# Fitting a minibinder to 5-hydroxyisourate hydrolase

How does a small helical protein grip a surface of strands and loops that mixes oily side chains, charged groups and exposed backbone? Covering the nonpolar parts is favorable, but each polar group buried along the way loses water and needs a new partner. This site on 5-hydroxyisourate hydrolase poses that problem for a 70-residue minibinder.

Target sequence: MADGNGERSHITTHILDTGTGRPASGVKATLEAKTASGWQEIGSGSTDADGRIKNLGPVQVEAGRYRISFETGGYFGKQGTESFFPAVSIDFFVNDVDEHYHVPLLISPFAYSTYRGS

Starting binder: SKEKEKLYLEIFYLFHSVVEEDKKAFKTDKAIKKFLKTEDMFNVQKYVLEDLGLSDKDFEEYKKLIKSLN

Structure prediction before any mutation:
């Protein structure tokens, strides 16, 4: 049984392919938390038809430093599209644990951009 | 409002920047703008507006503003 805040991951993403004009489906992503001994994986998944990952990670995380790594090279490779980046990794902070953290990615074969959503 | 229009332009030029930096993208600013005004590309831009908490009505205002750009 899910609660309202606990139904989705505390950290979410959304991947949009600006070359095709569609969400990027089938992109593998890994969510990591920074610890004293390095990066610890706390979740992973692949994007669905809408370019989202429903169960990326925990419903609640502690304040800290996090990183999402996206296997974008594999995504373009499956399409037969030449691309520059084998992967994209985005570091960010979670400072207020009562906020939601939406970290989307816009991708093209030779460029990407990110922003903080809501 | 003026603040919403500023946000709409920031979103549009975010897309413009990504397309412009792609080496296989278009050669001119006008070509990039034309590509971004296609229905498929507006649908992708709509996802970004949704990610920012904006409504379908906001998206219609967004399209109107962007279509007015030369």
């Amino acid at each position: 049984m899910a609660d309202g805040n606990g139904e989705r991951s505390h950290i979410t993403t959304h991947i949009l392919d600006t070359g095709t004009g569609r969400p990027a489906s089938g992109v593998k992503a890994t969510l990591e938390a920074k610890t004293a001994s390095g990066w610890q994986e706390i979740g992973s998944g692949s994007t669905d038809a809408d370019g989202r990952i429903k169960n990326l990670g925990p419903v609640q995380v502690e304040a800290g430093r996090y990183r999402i790594s996206f296997e974008t090279g594999g995504y373009f490779g499956k399409q037969g599209t030449e691309s520059f980046f084998p992967a994209v990794s985005i570091d960010f902070f979670v400072n207020d644990v009562d906020e939601h953290y939406h970290v989307p990615l816009l991708i093209s074969p030779f460029a990407y951009s990110t922003y903080r959503g809501s | 409002s003026k603040e919403k229009e500023k946000l709409y332009l920031e979103i549009f030029y975010l897309f413009h920047s990504v397309v412009e930096e792609d080496k296989k993208a278009f050669k001119t600013d006008k070509a990039i703008k034309k590509f971004l005004k296609t229905e498929d590309m507006f649908n992708v831009q709509k996802y970004v507006l949704e990610d920012l908490g904006l409504s379908d009505k906001d998206f219609e205002e967004y399209k109107k503003l962007i279509k007015s750009l030369n």

All structures here, and all verdicts on whether a change helps, harms or preserves binding, are computed rather than measured. Each design makes substitutions in the best design so far and is compared with it. Only the binder changes.

## 1. Leu14 to Met, Glu21 to Ala

With these substitutions in helix 1, the design is predicted to bind far better than the start, which has no reliable binding pose. Met14 rests against the target's Leu106, Ser113 and Tyr115, and Ala21 against its Phe110 and Ala111. A flexible methionine may fit better than branched leucine, while alanine may avoid burying a charge. Either could explain the gain, and both are carried forward.

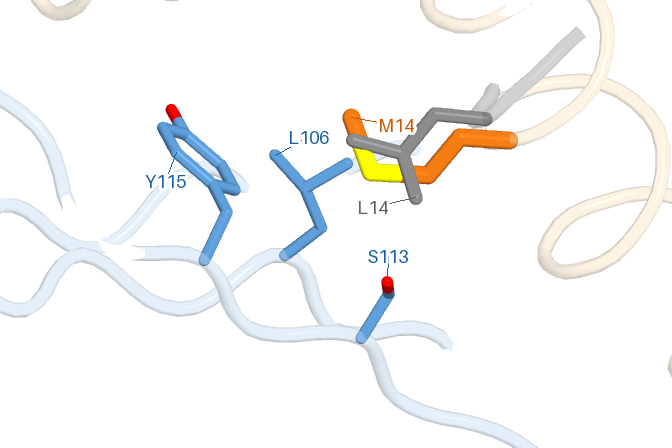
Leu14 to Met, with the old side chain gray, the new one orange, and target Leu106, Ser113 and Tyr115 blue. Each close-up shows one of several predicted models, with close polar atoms joined by dashes; the discussion ignores those that don't recur across predictions.

## 2. Val18 to Phe, Met41 to Asn

This pair is expected to reduce affinity sharply. Val18 had touched target Thr18 and Ala111 and made a backbone hydrogen bond to Ser108, while Met41 reached the same threonine from helix 3. Now the binder cannot be placed reliably. Phenylalanine may be too bulky, or asparagine too short and polar.

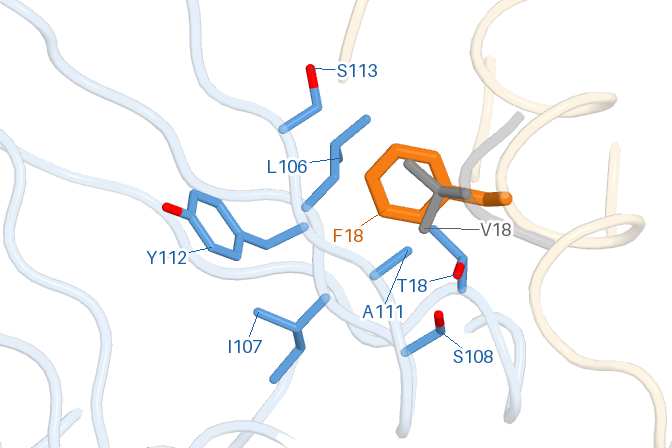
Val18 to Phe, among target residues including Thr18, Ser108 and Ala111.

## 3. Met14 to Ala, Phe15 to Arg

Changing these helix 1 neighbors is predicted to be severely damaging. Both had leaned on target Leu106, with Phe15 also covering target Thr18, and no dependable pose remains. Alanine removes most of a nonpolar side chain and arginine brings charge to an oily patch, so either could be responsible.

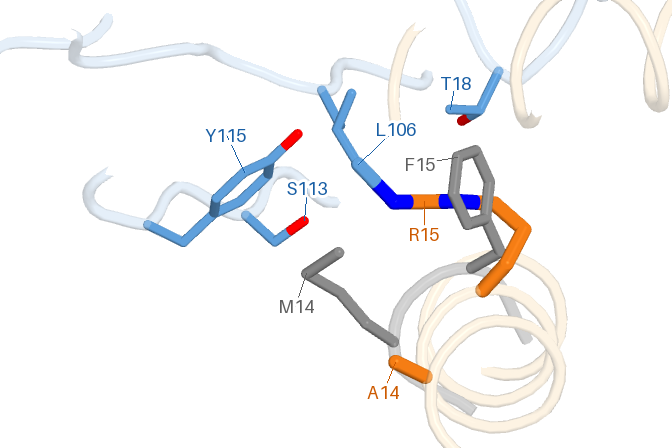
Met14 to Ala and Phe15 to Arg, beside target Thr18, Leu106, Ser113 and Tyr115.

## 4. Phe15 to Trp, Asp51 to His

This design is expected to be a much weaker binder, and its placement is uncertain. Asp51, in helix 3, had hydrogen-bonded to target His102 and Tyr115, with its backbone bonded to Ser118. Histidine may not reproduce the carboxylate's bonding geometry, and tryptophan may overfill the space beside target Thr18 and Leu106.

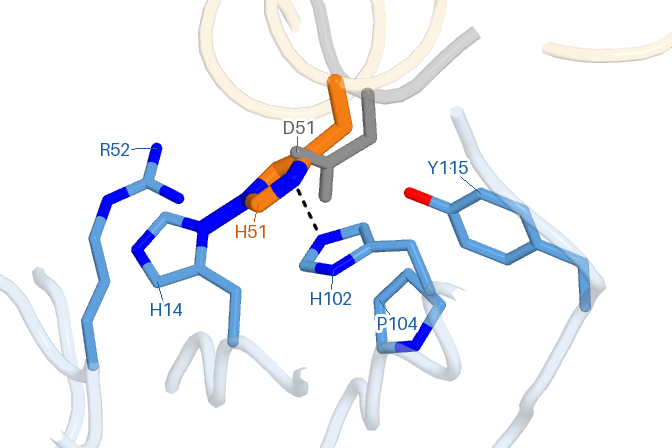
Asp51 to His, with target residues including His102, Pro104 and Tyr115.

## 5. Asp22 to Ser, Tyr47 to Ile

Together these are predicted to destabilize the complex. Loop position 22 only grazes the target before and after. In helix 3, Tyr47 spans target His14, Leu16 and Pro23, whereas isoleucine misses the proline. The binder's Asp51 also loses contact with target Pro104. Shorter reach at position 47 seems the likelier cause.

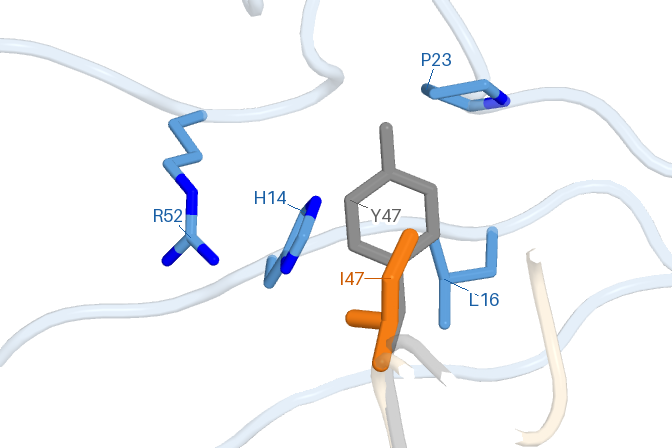
Tyr47 to Ile, facing target His14, Leu16, Pro23 and Arg52.

## 6. Val19 to Ser, Tyr47 to Ala

The resulting design is predicted to bind worse. Ser19, in helix 1, gives up a faint contact with target Thr18, and Ala47 retains only Leu16 of tyrosine's target partners. This again suggests that position 47 needs length, although it has not been changed alone.

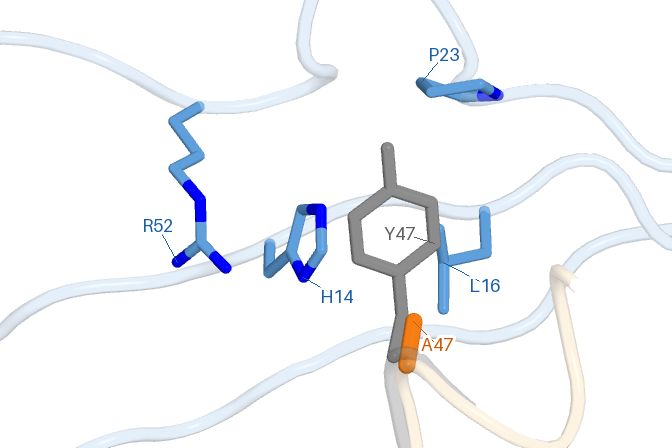
Tyr47 to Ala, facing target His14, Leu16, Pro23 and Arg52.

## 7. Ala21 to Tyr, Val48 to Leu

These enlargements are predicted to destabilize the complex greatly. Ala21 had nestled against target Phe110 and Ala111, and Val48, in helix 3, against target Tyr115. Crowding at either spot is plausible, but there is no trustworthy new pose in which to check.

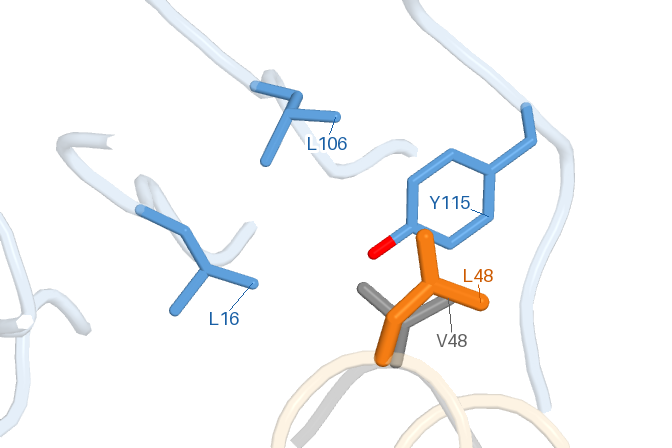
Val48 to Leu, near target Leu16, Leu106 and Tyr115.

## 8. Phe15 to Tyr, Tyr47 to Glu

A far weaker binder is expected here, and no convincing pose emerges. One substitution adds a hydroxyl to the ring that met target Thr18 and Leu106. The other puts a carboxylate where a ring covered target Leu16 and Pro23. Both may demand the costly removal of water from a polar group.

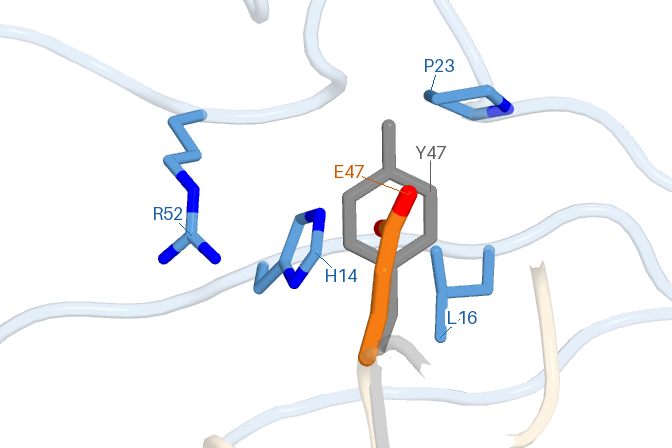
Tyr47 to Glu, beside target His14, Leu16, Pro23 and Arg52.

## 9. Asp22 to Gln, Asp40 to Tyr

Replacing these aspartates is predicted to be highly damaging, leaving the binder without a well-defined position. Yet Asp22 had only brushed target Pro109, and Asp40, in helix 3, target Gly21. Such slight contacts do not explain the loss.

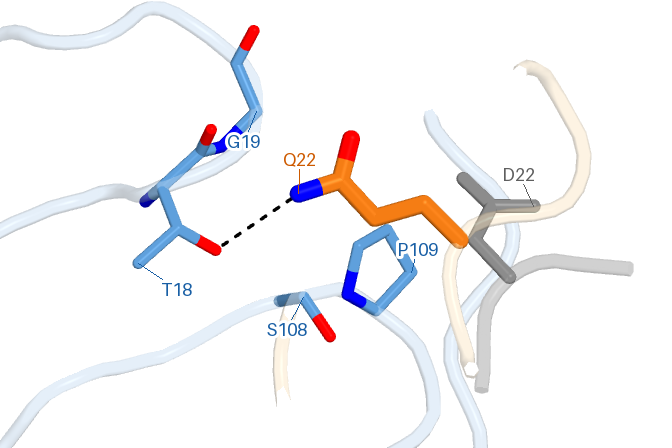
Asp22 to Gln, near target Thr18, Gly19, Ser108 and Pro109.

## 10. Ala25 to Arg

This single substitution is expected to enhance affinity over design 1, until now the best design so far. Alanine at this loop position has no lasting target contact, but arginine hydrogen-bonds to the backbone of target Gly19, probably thanks to its length and donor-rich tip. Elsewhere, binder Asp40 settles against target Gly21, while binder Gly53 loses a backbone hydrogen bond to target Ser118. Arg25 is kept.

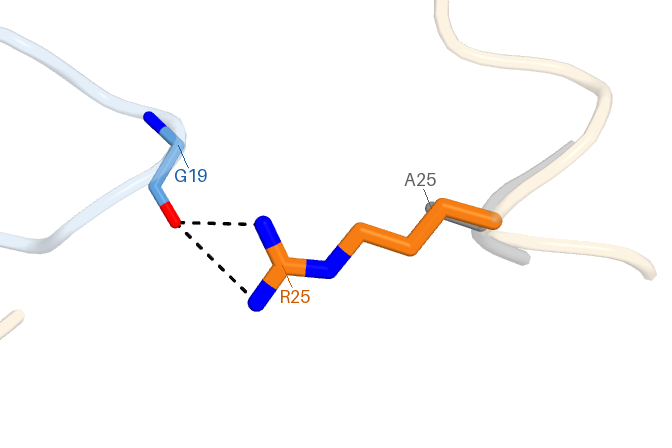
Ala25 to Arg, with target Gly19.

## 11. Arg25 to Tyr, Leu52 to Met

This combination is predicted to bind much worse. Tyr25 loses the bond to target Gly19, and Asp40 slips off target Gly21. Met52, in helix 3, preserves leucine's contact with target Tyr115, so suspicion falls mainly on position 25. A new salt bridge from binder Asp51 to target Arg52 does not rescue the design.

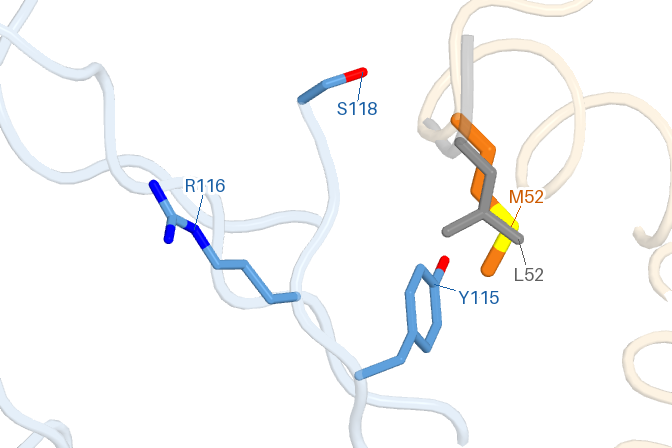
Leu52 to Met, beside target Tyr115, Arg116 and Ser118.

## 12. Glu20 to Ala, Tyr47 to Met

These substitutions are predicted to be tolerated, with essentially no change, and are not kept. Position 20 in helix 1 makes no persistent contact in either form. Met47 reaches target His14, Leu16 and Pro23 just as tyrosine does, suggesting that a long, largely nonpolar side chain suffices without an aromatic ring.

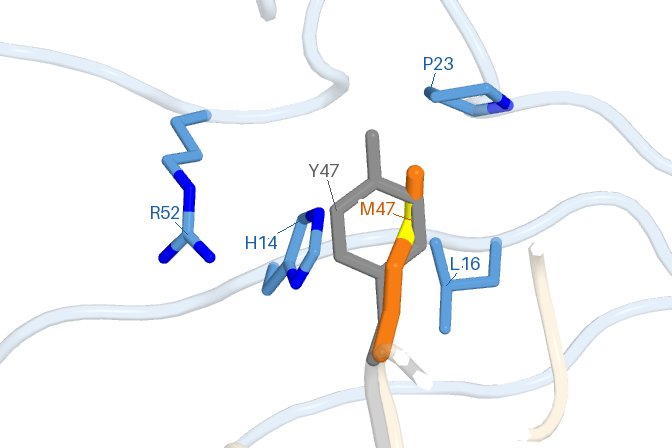
Tyr47 to Met, facing target His14, Leu16, Pro23 and Arg52.

## 13. Asp40 to Arg, Val44 to Leu

With these helix 3 substitutions, the design is expected to be a stronger binder. Leu44 keeps valine's contacts with target Leu16 and Gly21 and adds Thr18 and Arg22. Binder Val18 also gains contact with target Ile107 and Ser108. Arg40 still meets target Gly21, but lies near the similarly positive Arg22.

Fuller packing by leucine is the more appealing explanation, though the two effects are not separated. Both substitutions join the best design so far.

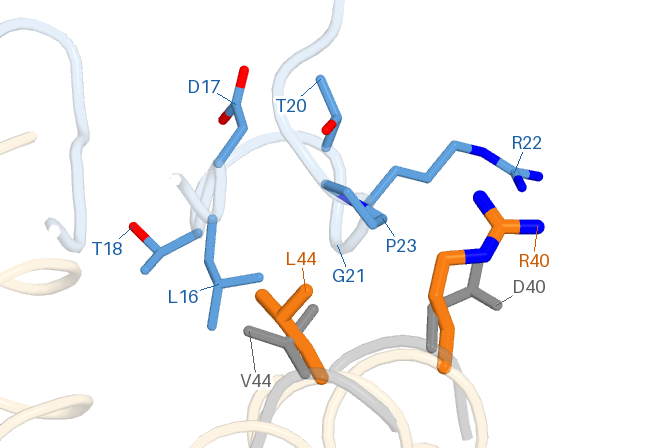
Asp40 to Arg and Val44 to Leu, with target residues including Leu16, Thr18, Gly21 and Arg22.

## 14. Ala21 to Ile, Met41 to Asp

This pair is expected to reduce affinity greatly. Ile21 loses alanine's contacts with target Phe110 and Ala111, and Asp41 only skims target Thr18, where methionine had rested. Binder Val18, Arg25 and Arg40 also lose contacts, although Asp51 gains some with target His14 and Arg52. The binder appears to shift, perhaps because of bulk at 21 or charge at 41.

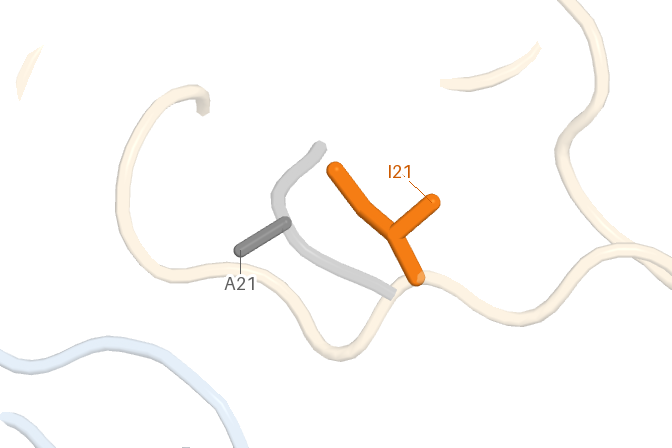
Ala21 to Ile, with the old binder laid onto the new pose.

## 15. Met14 to Tyr, Arg25 to Thr

Far worse binding is predicted for this design. Tyr14 keeps methionine's partners and even hydrogen-bonds to target Ser113, but Thr25 loses the bond to target Gly19. Binder Val18 disengages from target Ile107 and Ser108, while binder Asp22 and Arg40 gain contacts. The missing arginine, a ring that nudges helix 1, or both may outweigh those additions.

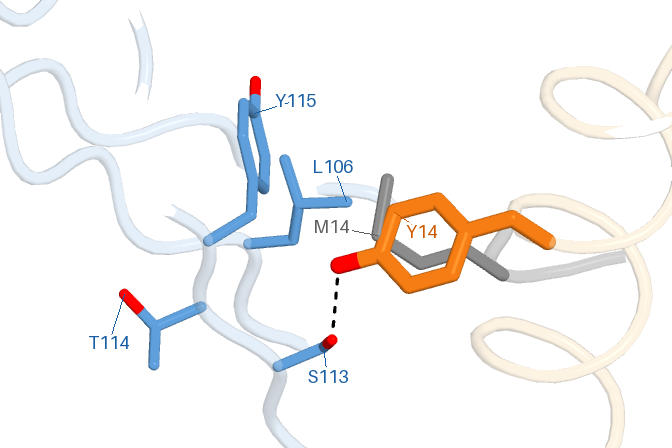
Met14 to Tyr, beside target Leu106, Ser113, Thr114 and Tyr115.

## 16. Glu50 to Lys, Leu52 to Gln

These helix 3 changes are expected to leave affinity about the same, and neither is retained. Position 50 has no consistent target contact before or after. Gln52 trades leucine's packing against target Tyr115 for glancing contacts from Tyr115 to Ser118, suggesting that this spot can accept a polar side chain.

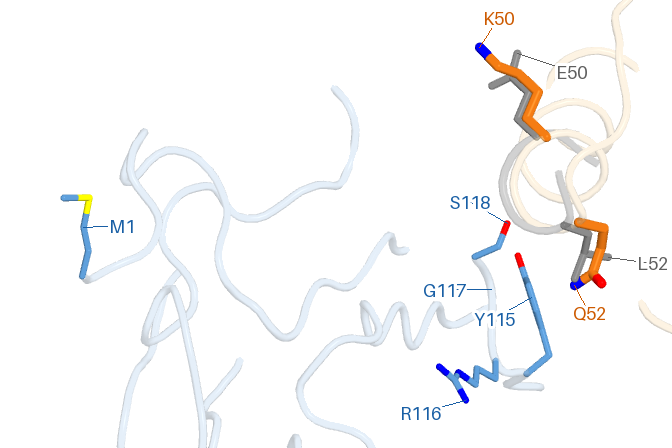
Glu50 to Lys and Leu52 to Gln, with target Met1 and Tyr115 through Ser118.

## 17. Val18 to Arg

On its own, this substitution is predicted to be very damaging. Valine sits among target Thr18, Ile107, Ser108, Ala111, Tyr112 and Ser113. Arginine keeps the backbone hydrogen bond to Ser108 and adds a bond to Ser113, but no longer packs against either serine or Ile107. Binder Ala21 also leaves target Phe110. A long, charged side chain probably fits this enclosed spot poorly.

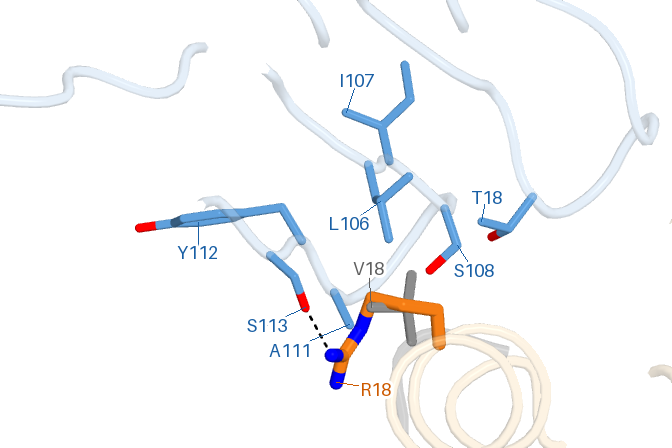
Val18 to Arg, among target residues including Thr18, Ile107, Ser108 and Ser113.

## 18. Glu50 to Lys

Alone, this charge reversal is predicted to bind about as well as the best design so far, and is not adopted. Neither side chain engages the target steadily, consistent with a position facing solvent.

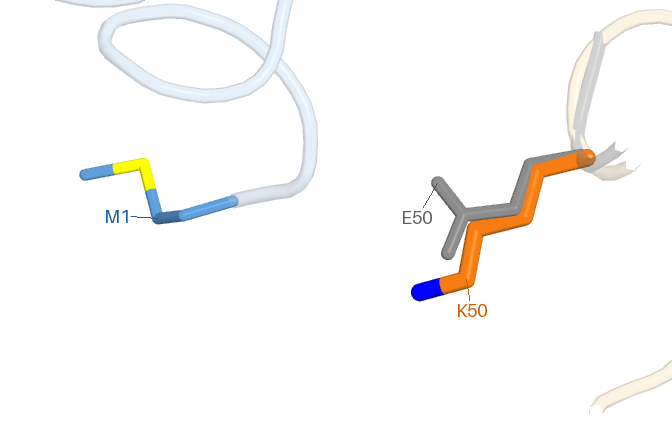
Glu50 to Lys, with target Met1.

## The best design overall

Design 13 comes out on top, with a confidently modelled interface, and is predicted to bind far better than the start. It carries Leu14 to Met, Glu21 to Ala, Ala25 to Arg, Asp40 to Arg and Val44 to Leu.

Final binder: SKEKEKLYLEIFYMFHSVVEADKKRFKTDKAIKKFLKTERMFNLQKYVLEDLGLSDKDFEEYKKLIKSLN

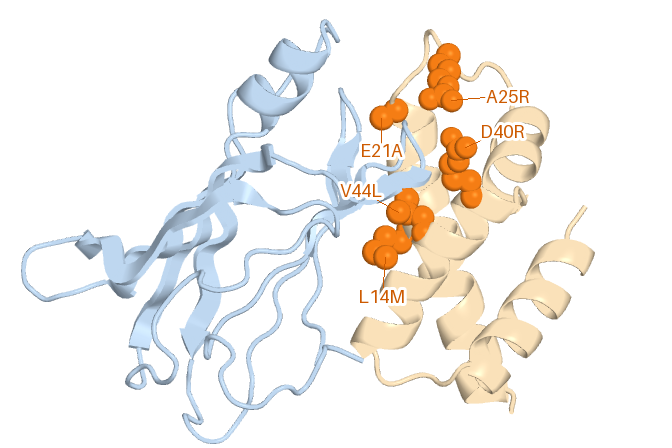
The whole final complex, with the target pale blue, the binder pale orange, and side chains that differ from the start as orange spheres.

## What this target wants from a binder

The predictions favor closely fitted nonpolar side chains on two helices. Helix 1 offers flexible Met14 and aromatic Phe15 around target Leu106, compact Val18 against the strands, and tiny Ala21 beside target Phe110. Helix 3 offers Met41 and Leu44 around target Thr18, Val48 against target Tyr115, and a tyrosine or methionine at 47 long enough to reach target Pro23.

Polar contacts border this core. Binder Arg25 bonds to the backbone of target Gly19, Asp51 bonds to target His102, Tyr115 and Ser118, and Lys24, never varied, forms a salt bridge with target Glu82. Binder positions 20 and 50 appear permissive, and 52 accepts glutamine.

The clearest advice, from single substitutions, is that the predictions favor arginine at 25 and disfavor it at 18. Paired substitutions also argue, less directly, against extra bulk at 18 and 21, short side chains at 47, charge at 15, 41 or 47, and replacing Asp51. An added hydrogen bond or salt bridge is no assurance of better predicted binding when established contacts are lost with it.